Editing a minibinder against a Mycobacteriales NIPSNAP protein

Target, a NIPSNAP protein from Mycobacteriales: MLGERAAVGPGRPGTVSRWAGTARRDRRGRAYRRWMDDVKVYVIDTVVTKPGRGKDFVDAYLRDYAPGARERGMVLERVVVSPPMWLTGESNTVTATWALDGAAGWWAMTWRGRGDEAVRRWWADAAKFVVERTRSTAAAVADIERLADV

Starting design, a minibinder of 93 residues: MEEKFKKFKEEVLEALPEEQREILKKALEEVLEIAEQVIKNGKATVDGRELTEEQTKVLENMIVKDLLKAKNPKQFLKTSTLIQMFLEQELGY

Structure prediction before any mutation:
Amino acid sequence: MLGERAAVGPGRPGTVSRWAGTARRDRRGRAYRRWMDDVKVYVIDTVVTKPGRGKDFVDAYLRDYAPGARERGMVLERVVVSPPMWLTGESNTVTATWALDGAAGWWAMTWRGRGDEAVRRWWADAAKFVVERTRSTAAAVADIERLADV
Amino acid sequence: MEEKFKKFKEEVLEALPEEQREILKKALEEVLEIAEQVIKNGKATVDGRELTEEQTKVLENMIVKDLLKAKNPKQFLKTSTLIQMFLEQELGY
């Protein structure tokens, strides 16, 4: 019942009603924020580039995609290229790993991206370099059971 | 189903800071709309993109086995978040 839940409560000192209401709202809000904030979430882009276009894709990704991704709260942890050389006549596979500050950070990033026409335009324009791309959402193995624990 | 989960959504939103509520409200409403599409039609469209048959199969499993079985607002929030993470994975925003 919403009536048991106070907004940022009045600062009435020492009453059981104030403590009980504040403590319950604070614990519930803290519990949701703890789950939302405590588990790092990764977003992993894996891109198979067109033959000979590996470097072109990576250059464009870092120049044109990454700044916007950072503004949405993503932290770029690594970008790797396989094989570890720019191929002239073959595809490279590029893997970029981004981190987000908990599920709350992930939600904020996701909804900002869905409303951002520049993000859609970037991936549409990047198609000239790309054979196939996938995106994975992941967490560290150690965190998986904590995410599932309800 | 609709009334129980609407209450869960409202309770989750009230527990969070005001500045986070609008984003979460939209995302949680989307999960419920997608769940309804999948249950009623066996398919769903997200952000103008129709999910493939394989994507819909995975999503239906998450809805039926996890989302619909949520018994409290915390479970609802967690399962809704996992569904959205799946969608981000499949749609690549």

The site on the target is rich in aromatic side chains. Tyr32, Trp35 and Met36 form one helical patch, and Trp106, Trp107 and Trp111 form another, bordered by Arg114. A strand contributes Arg135, Ser136 and Thr137. The binder meets this surface mainly through helices 2 and 4. All structures and outcomes here are computed rather than measured, so real binding may differ.

The first trial changes binder Leu24 to Met, Lys74 to Leu and Tyr93 to Met. Bearing these edits, the binder is predicted to bind the target more strongly. In helix 2, Met24 keeps the leucine's contact with target Trp107 and also reaches Met36. In helix 4, Leu74 rests against target Tyr32, which the lysine only grazed. Terminal Met93 gives up the tyrosine's packing on target Arg114 and its backbone hydrogen bond to Arg135. Better nonpolar coverage may outweigh that loss, though no edit is isolated. All three are carried forward.

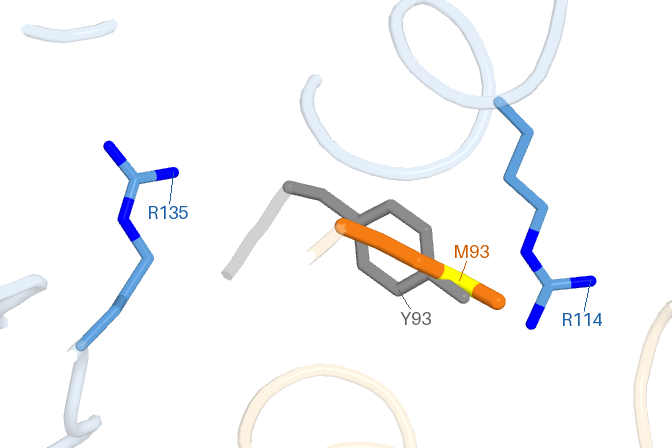
Binder Tyr93 (gray) to Met (orange), with target Arg114 and Arg135 in blue. Each close-up shows one of several predicted models, with close polar atoms joined by dashes; the text counts only contacts that most of the models share.

Carrying Met85 to Phe, the binder is impaired in predicted binding relative to the best design so far. Both side chains extend from helix 4 to target Val41, Trp106 and Thr137, so the contacts do not explain the drop. A rigid ring may fit less easily than flexible methionine. Met85 stays.

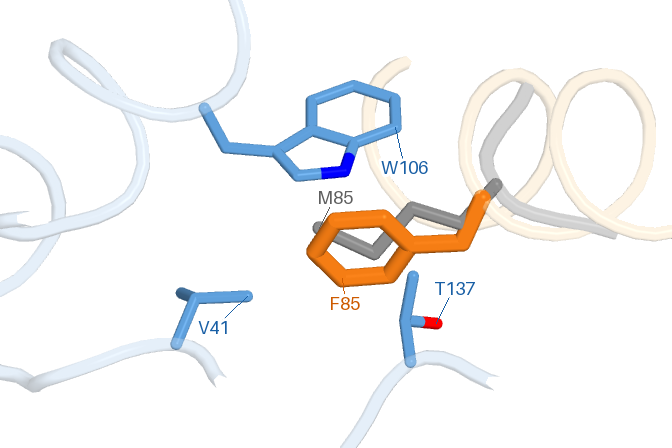
Binder Met85 to Phe, with target Val41, Trp106 and Thr137.

As for Leu82 to Ala with Gln89 to Glu, both in helix 4, the binder ends up binding better in the prediction. Neither residue at position 82 makes steady target contact. Glu89 lies against target Arg135 and Ser136, as the glutamine did, and adds hydrogen bonds to the backbone and side chain of Thr137. A carboxylate is a good acceptor, so these bonds plausibly account for the gain. Both edits are kept.

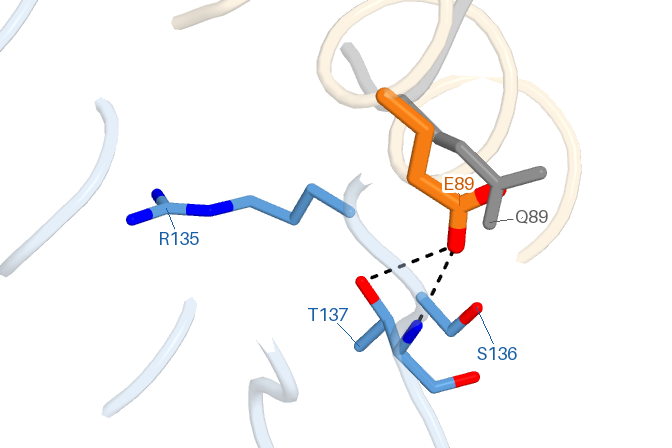
Binder Gln89 to Glu, with target Arg135, Ser136 and Thr137.

Bearing Ala27 to Thr and Gln84 to Val, the binder is expected to bind with about the same strength. In helix 2, Thr27 still touches target Trp107 but trades packing on Trp111 for a hydrogen bond to it. In helix 4, Val84 meets target Trp106 and Trp107, like the glutamine. The binder shifts on the target, and the contacts gained and lost elsewhere may cancel. Neither edit is kept.

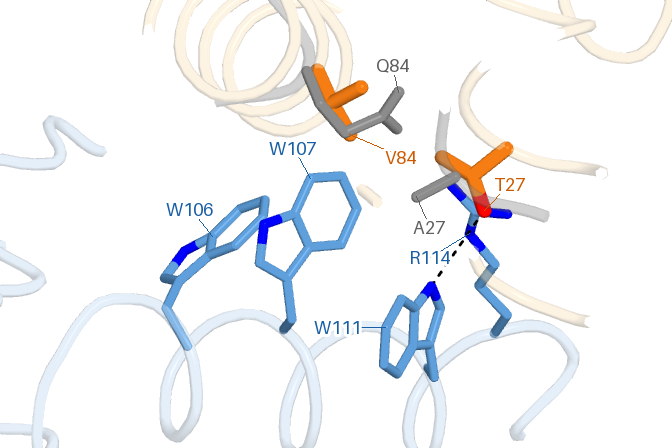
Binder Gln84 to Val and Ala27 to Thr, with target Trp106, Trp107, Trp111 and Arg114.

Carrying Met24 back to Leu and Leu74 to Arg, the binder is greatly impaired in modelled binding. Leu24 no longer reaches target Met36. Arg74 lies on target Trp35, abandoning the leucine's packing on Tyr32 and Val150 and its backbone hydrogen bond to Tyr32. Binder Val12 also leaves that tyrosine. Uncovering this nonpolar patch is a likely cause, and both edits are dropped.

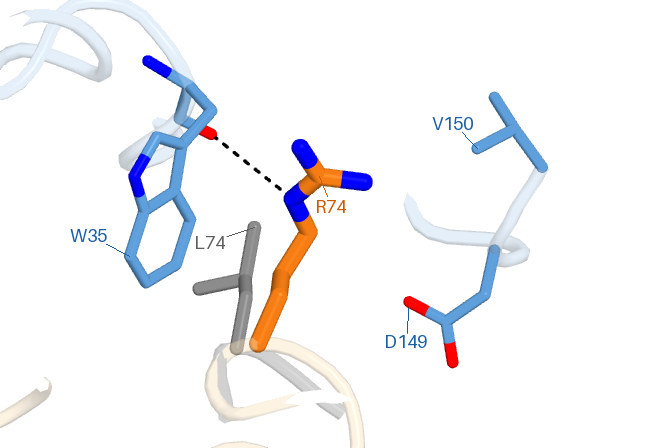
Binder Leu74 to Arg, with the old binder laid onto the new pose beside target Trp35, Asp149 and Val150.

With Leu74 to Phe and Leu87 to Val, the binder ends up with better predicted binding. Phe74 retains the leucine's contacts and adds target Ala31 and Trp35, as might be expected of a broad ring among aromatic neighbours. Position 87, also in helix 4, has no steady target contact before or after, which makes Phe74 the likelier contributor. Both edits join the best design so far.

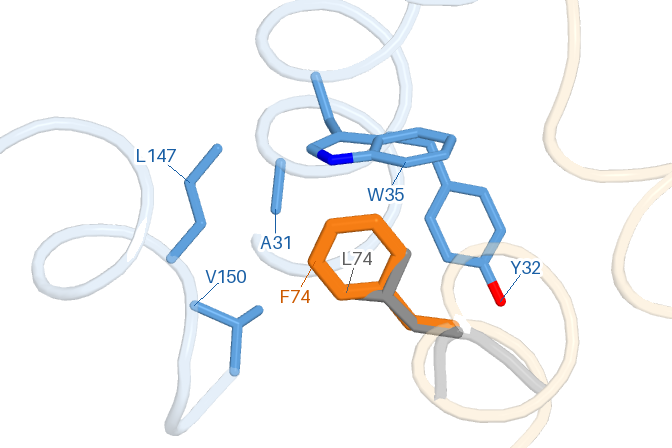
Binder Leu74 to Phe, with target Ala31, Tyr32, Trp35, Leu147 and Val150.

Bearing Pro73 to Trp and Phe74 to Asp, the binder is computed to bind far less strongly. Trp73 settles against target Arg28 and Tyr32, where the proline only brushed Tyr32. Asp74, however, loses the ring's packing and hardly reaches target Tyr32 and Val150, while binder Ala15, Gln20 and Met24 also lose contacts. A short, charged side chain probably suits this hydrophobic surface poorly. The edits are discarded.

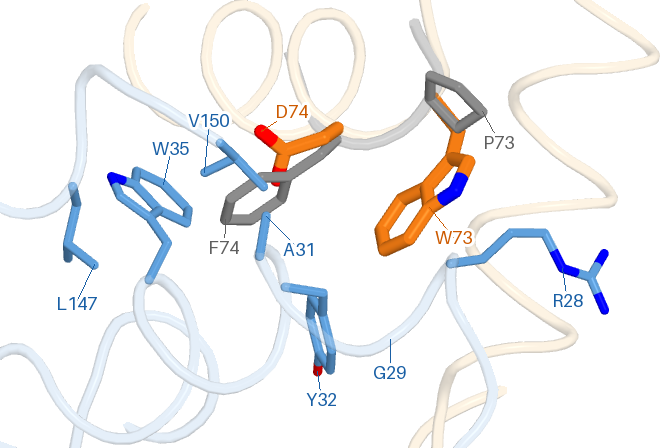
Binder Phe74 to Asp and Pro73 to Trp, with target residues including Arg28, Tyr32, Trp35 and Val150.

Carrying Lys26 to Leu, Leu28 to Phe and Met85 to Phe, the binder falls far below the best design so far in predicted binding. In helix 2, position 26 still touches target Trp111, and position 28 still has no steady partner. Phe85 meets target Trp106 and Thr137, as methionine does. These contacts leave the loss unexplained, although Phe85 was already unfavorable alone. None is kept.

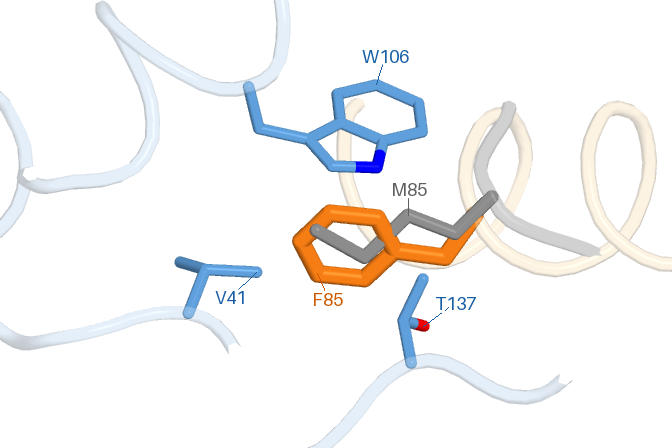
Binder Met85 to Phe, beside target Val41, Trp106 and Thr137.

As for Glu89 to Met, the binder ends up binding far worse in the model. Methionine stays against target Arg135 and Ser136 and adds Trp106, but both hydrogen bonds to Thr137 disappear. This lone edit suggests that those bonds matter more than extra nonpolar contact here. Glu89 stays.

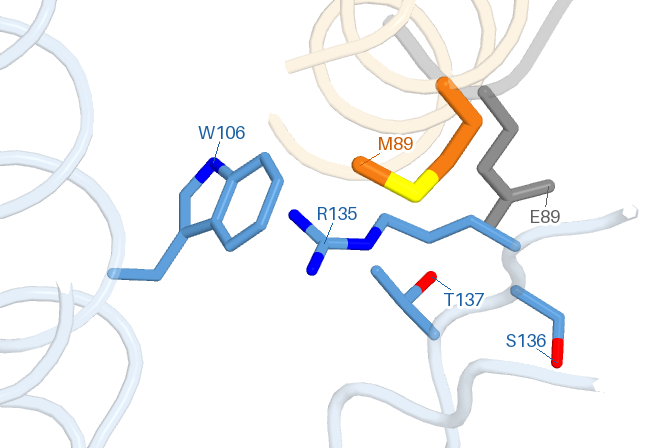
Binder Glu89 to Met, with target Trp106, Arg135, Ser136 and Thr137.

Bearing Glu88 to Met, the binder is predicted to bind more strongly. The glutamate in helix 4 lay on target Trp106 and Thr110 and formed a salt bridge with Arg114. Methionine packs against all three, and binder Asp47, in a loop, now pairs with the arginine. A nonpolar chain probably suits the tryptophan better while another acid balances the charge. The edit is carried forward.

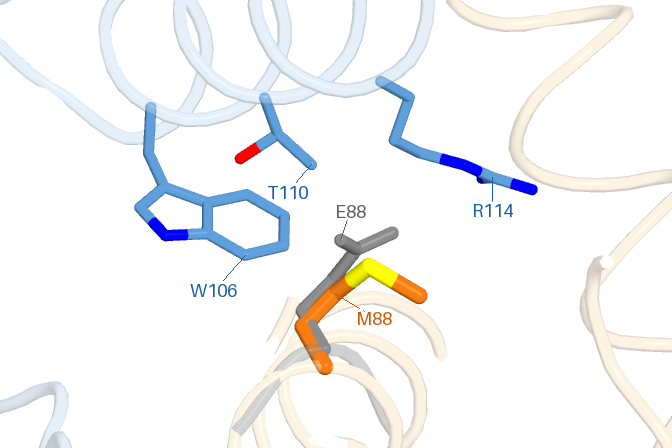
Binder Glu88 to Met, with target Trp106, Thr110 and Arg114.

Carrying Glu89 to Lys, the binder is impaired in computed binding. Lysine touches only target Arg135, losing Ser136 and the hydrogen bonds to Thr137. It cannot act as an acceptor, and its positive charge may be unwelcome beside the arginine. Glu89 is retained.

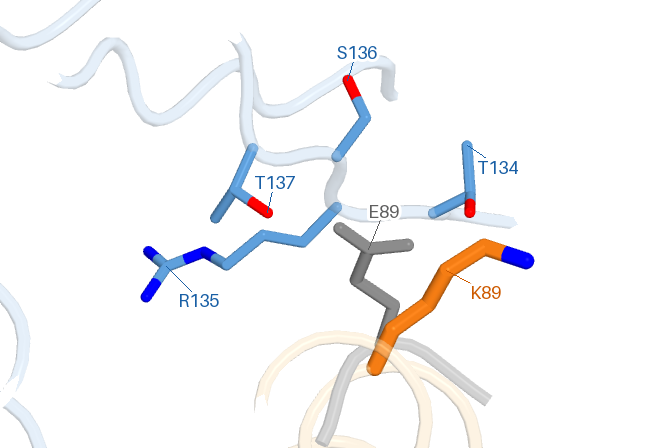
Binder Glu89 to Lys, with target Thr134, Arg135, Ser136 and Thr137.

With Ala15 to Phe and Ala27 to Met, the binder ends up with worse predicted binding. In helix 1, Phe15 stays on target Tyr32 and adds a backbone hydrogen bond to Arg33. Met27 keeps target Trp107 and Trp111 and adds Thr110. The extra contacts do not explain the decline, but binder Arg49 now lies near target Arg120, a possible source of repulsion. Both alanines stay.

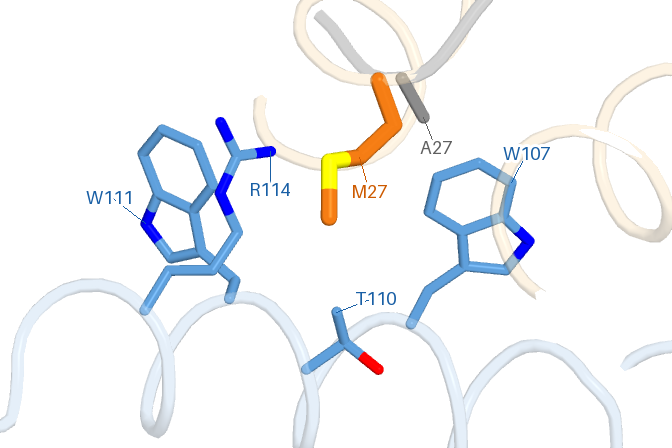
Binder Ala27 to Met, with target Trp107, Thr110, Trp111 and Arg114.

Bearing Ala27 to Met and Phe74 to Leu, the binder is expected to bind less strongly. Met27 again adds target Thr110, while Leu74 holds target Tyr32 but loses Ala31, Trp35 and Val150. This fits a preference for the larger ring at position 74, though Met27 may share the blame. Neither edit is kept.

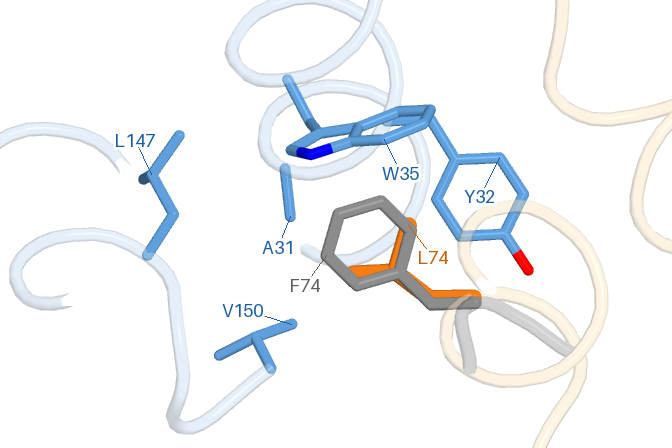
Binder Phe74 to Leu, with target Ala31, Tyr32, Trp35, Leu147 and Val150.

Carrying Ala27 to Met and Gln84 to Ala, the binder is weaker in modelled binding than the best design so far. Met27 reaches target Thr110 as before, and Ala84 keeps the glutamine's partners, target Trp106 and Trp107. With no partner lost, the cause is unclear, although crowding at 27 or thinner packing at 84 is possible. Both are dropped.

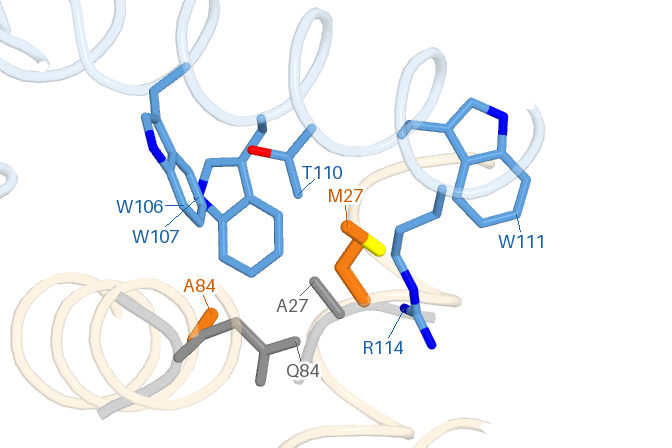
Binder Ala27 to Met and Gln84 to Ala, with target Trp106, Trp107, Thr110, Trp111 and Arg114.

As for Val12 to Thr, Ala15 to Met and Ala27 to Met, the binder ends up binding worse in the prediction. In helix 1, the more polar Thr12 nearly loses the valine's contact with target Tyr32, while Met15 keeps that tyrosine and adds target Gly29. Met27 touches the same tryptophans as alanine. Looser packing at 12 or bulk at 15 and 27 could be responsible. None is kept.

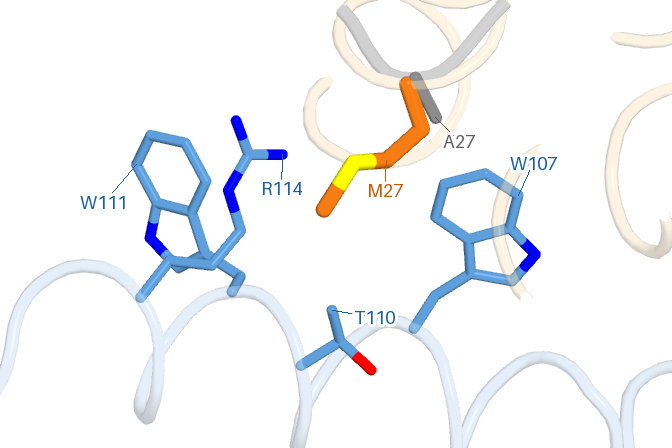
Binder Ala27 to Met, beside target Trp107, Thr110, Trp111 and Arg114.

The best design overall is the one completed by Glu88 to Met. It differs from the start by Met24, Phe74, Ala82, Val87, Met88, Glu89 and Met93, and is predicted to bind far better, with a confidently modelled interface.

Final design: MEEKFKKFKEEVLEALPEEQREIMKKALEEVLEIAEQVIKNGKATVDGRELTEEQTKVLENMIVKDLLKAKNPFQFLKTSTAIQMFVMEELGM

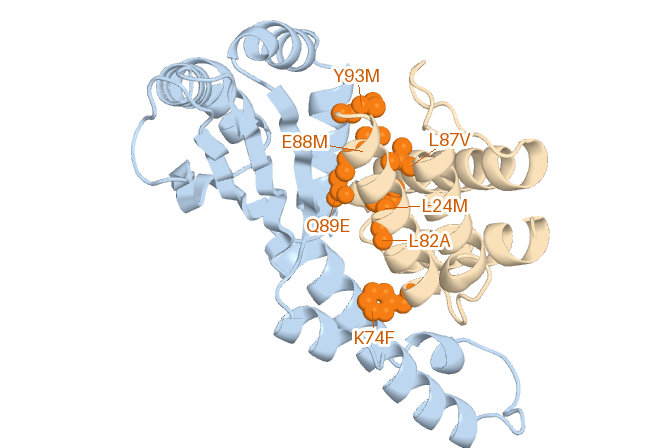
The final complex, with the target pale blue, the binder pale orange and side chains that differ from the start as orange spheres.

Against this target, the predictions favor nonpolar coverage of both aromatic patches. On the target's Tyr32, Trp35 and Met36 patch, they favor a large hydrophobic residue at binder position 74, with Phe the best of those tried, supported by Val12, Met24 and Leu77. Beside target Trp106, they favor methionine over Phe at binder position 85 and over Glu at 88. Polar contacts complete the interface: binder Glu89 accepts hydrogen bonds from target Thr137, and binder Glu30 and Asp47 pair with target Arg114.

The predictions most directly disfavor Phe at binder position 85 and the loss of the acceptor at 89. Designs with a charge at 74 or Met in place of the small Ala27 also fare worse, though those edits always come with others. Touching more of the target does not by itself improve predicted binding.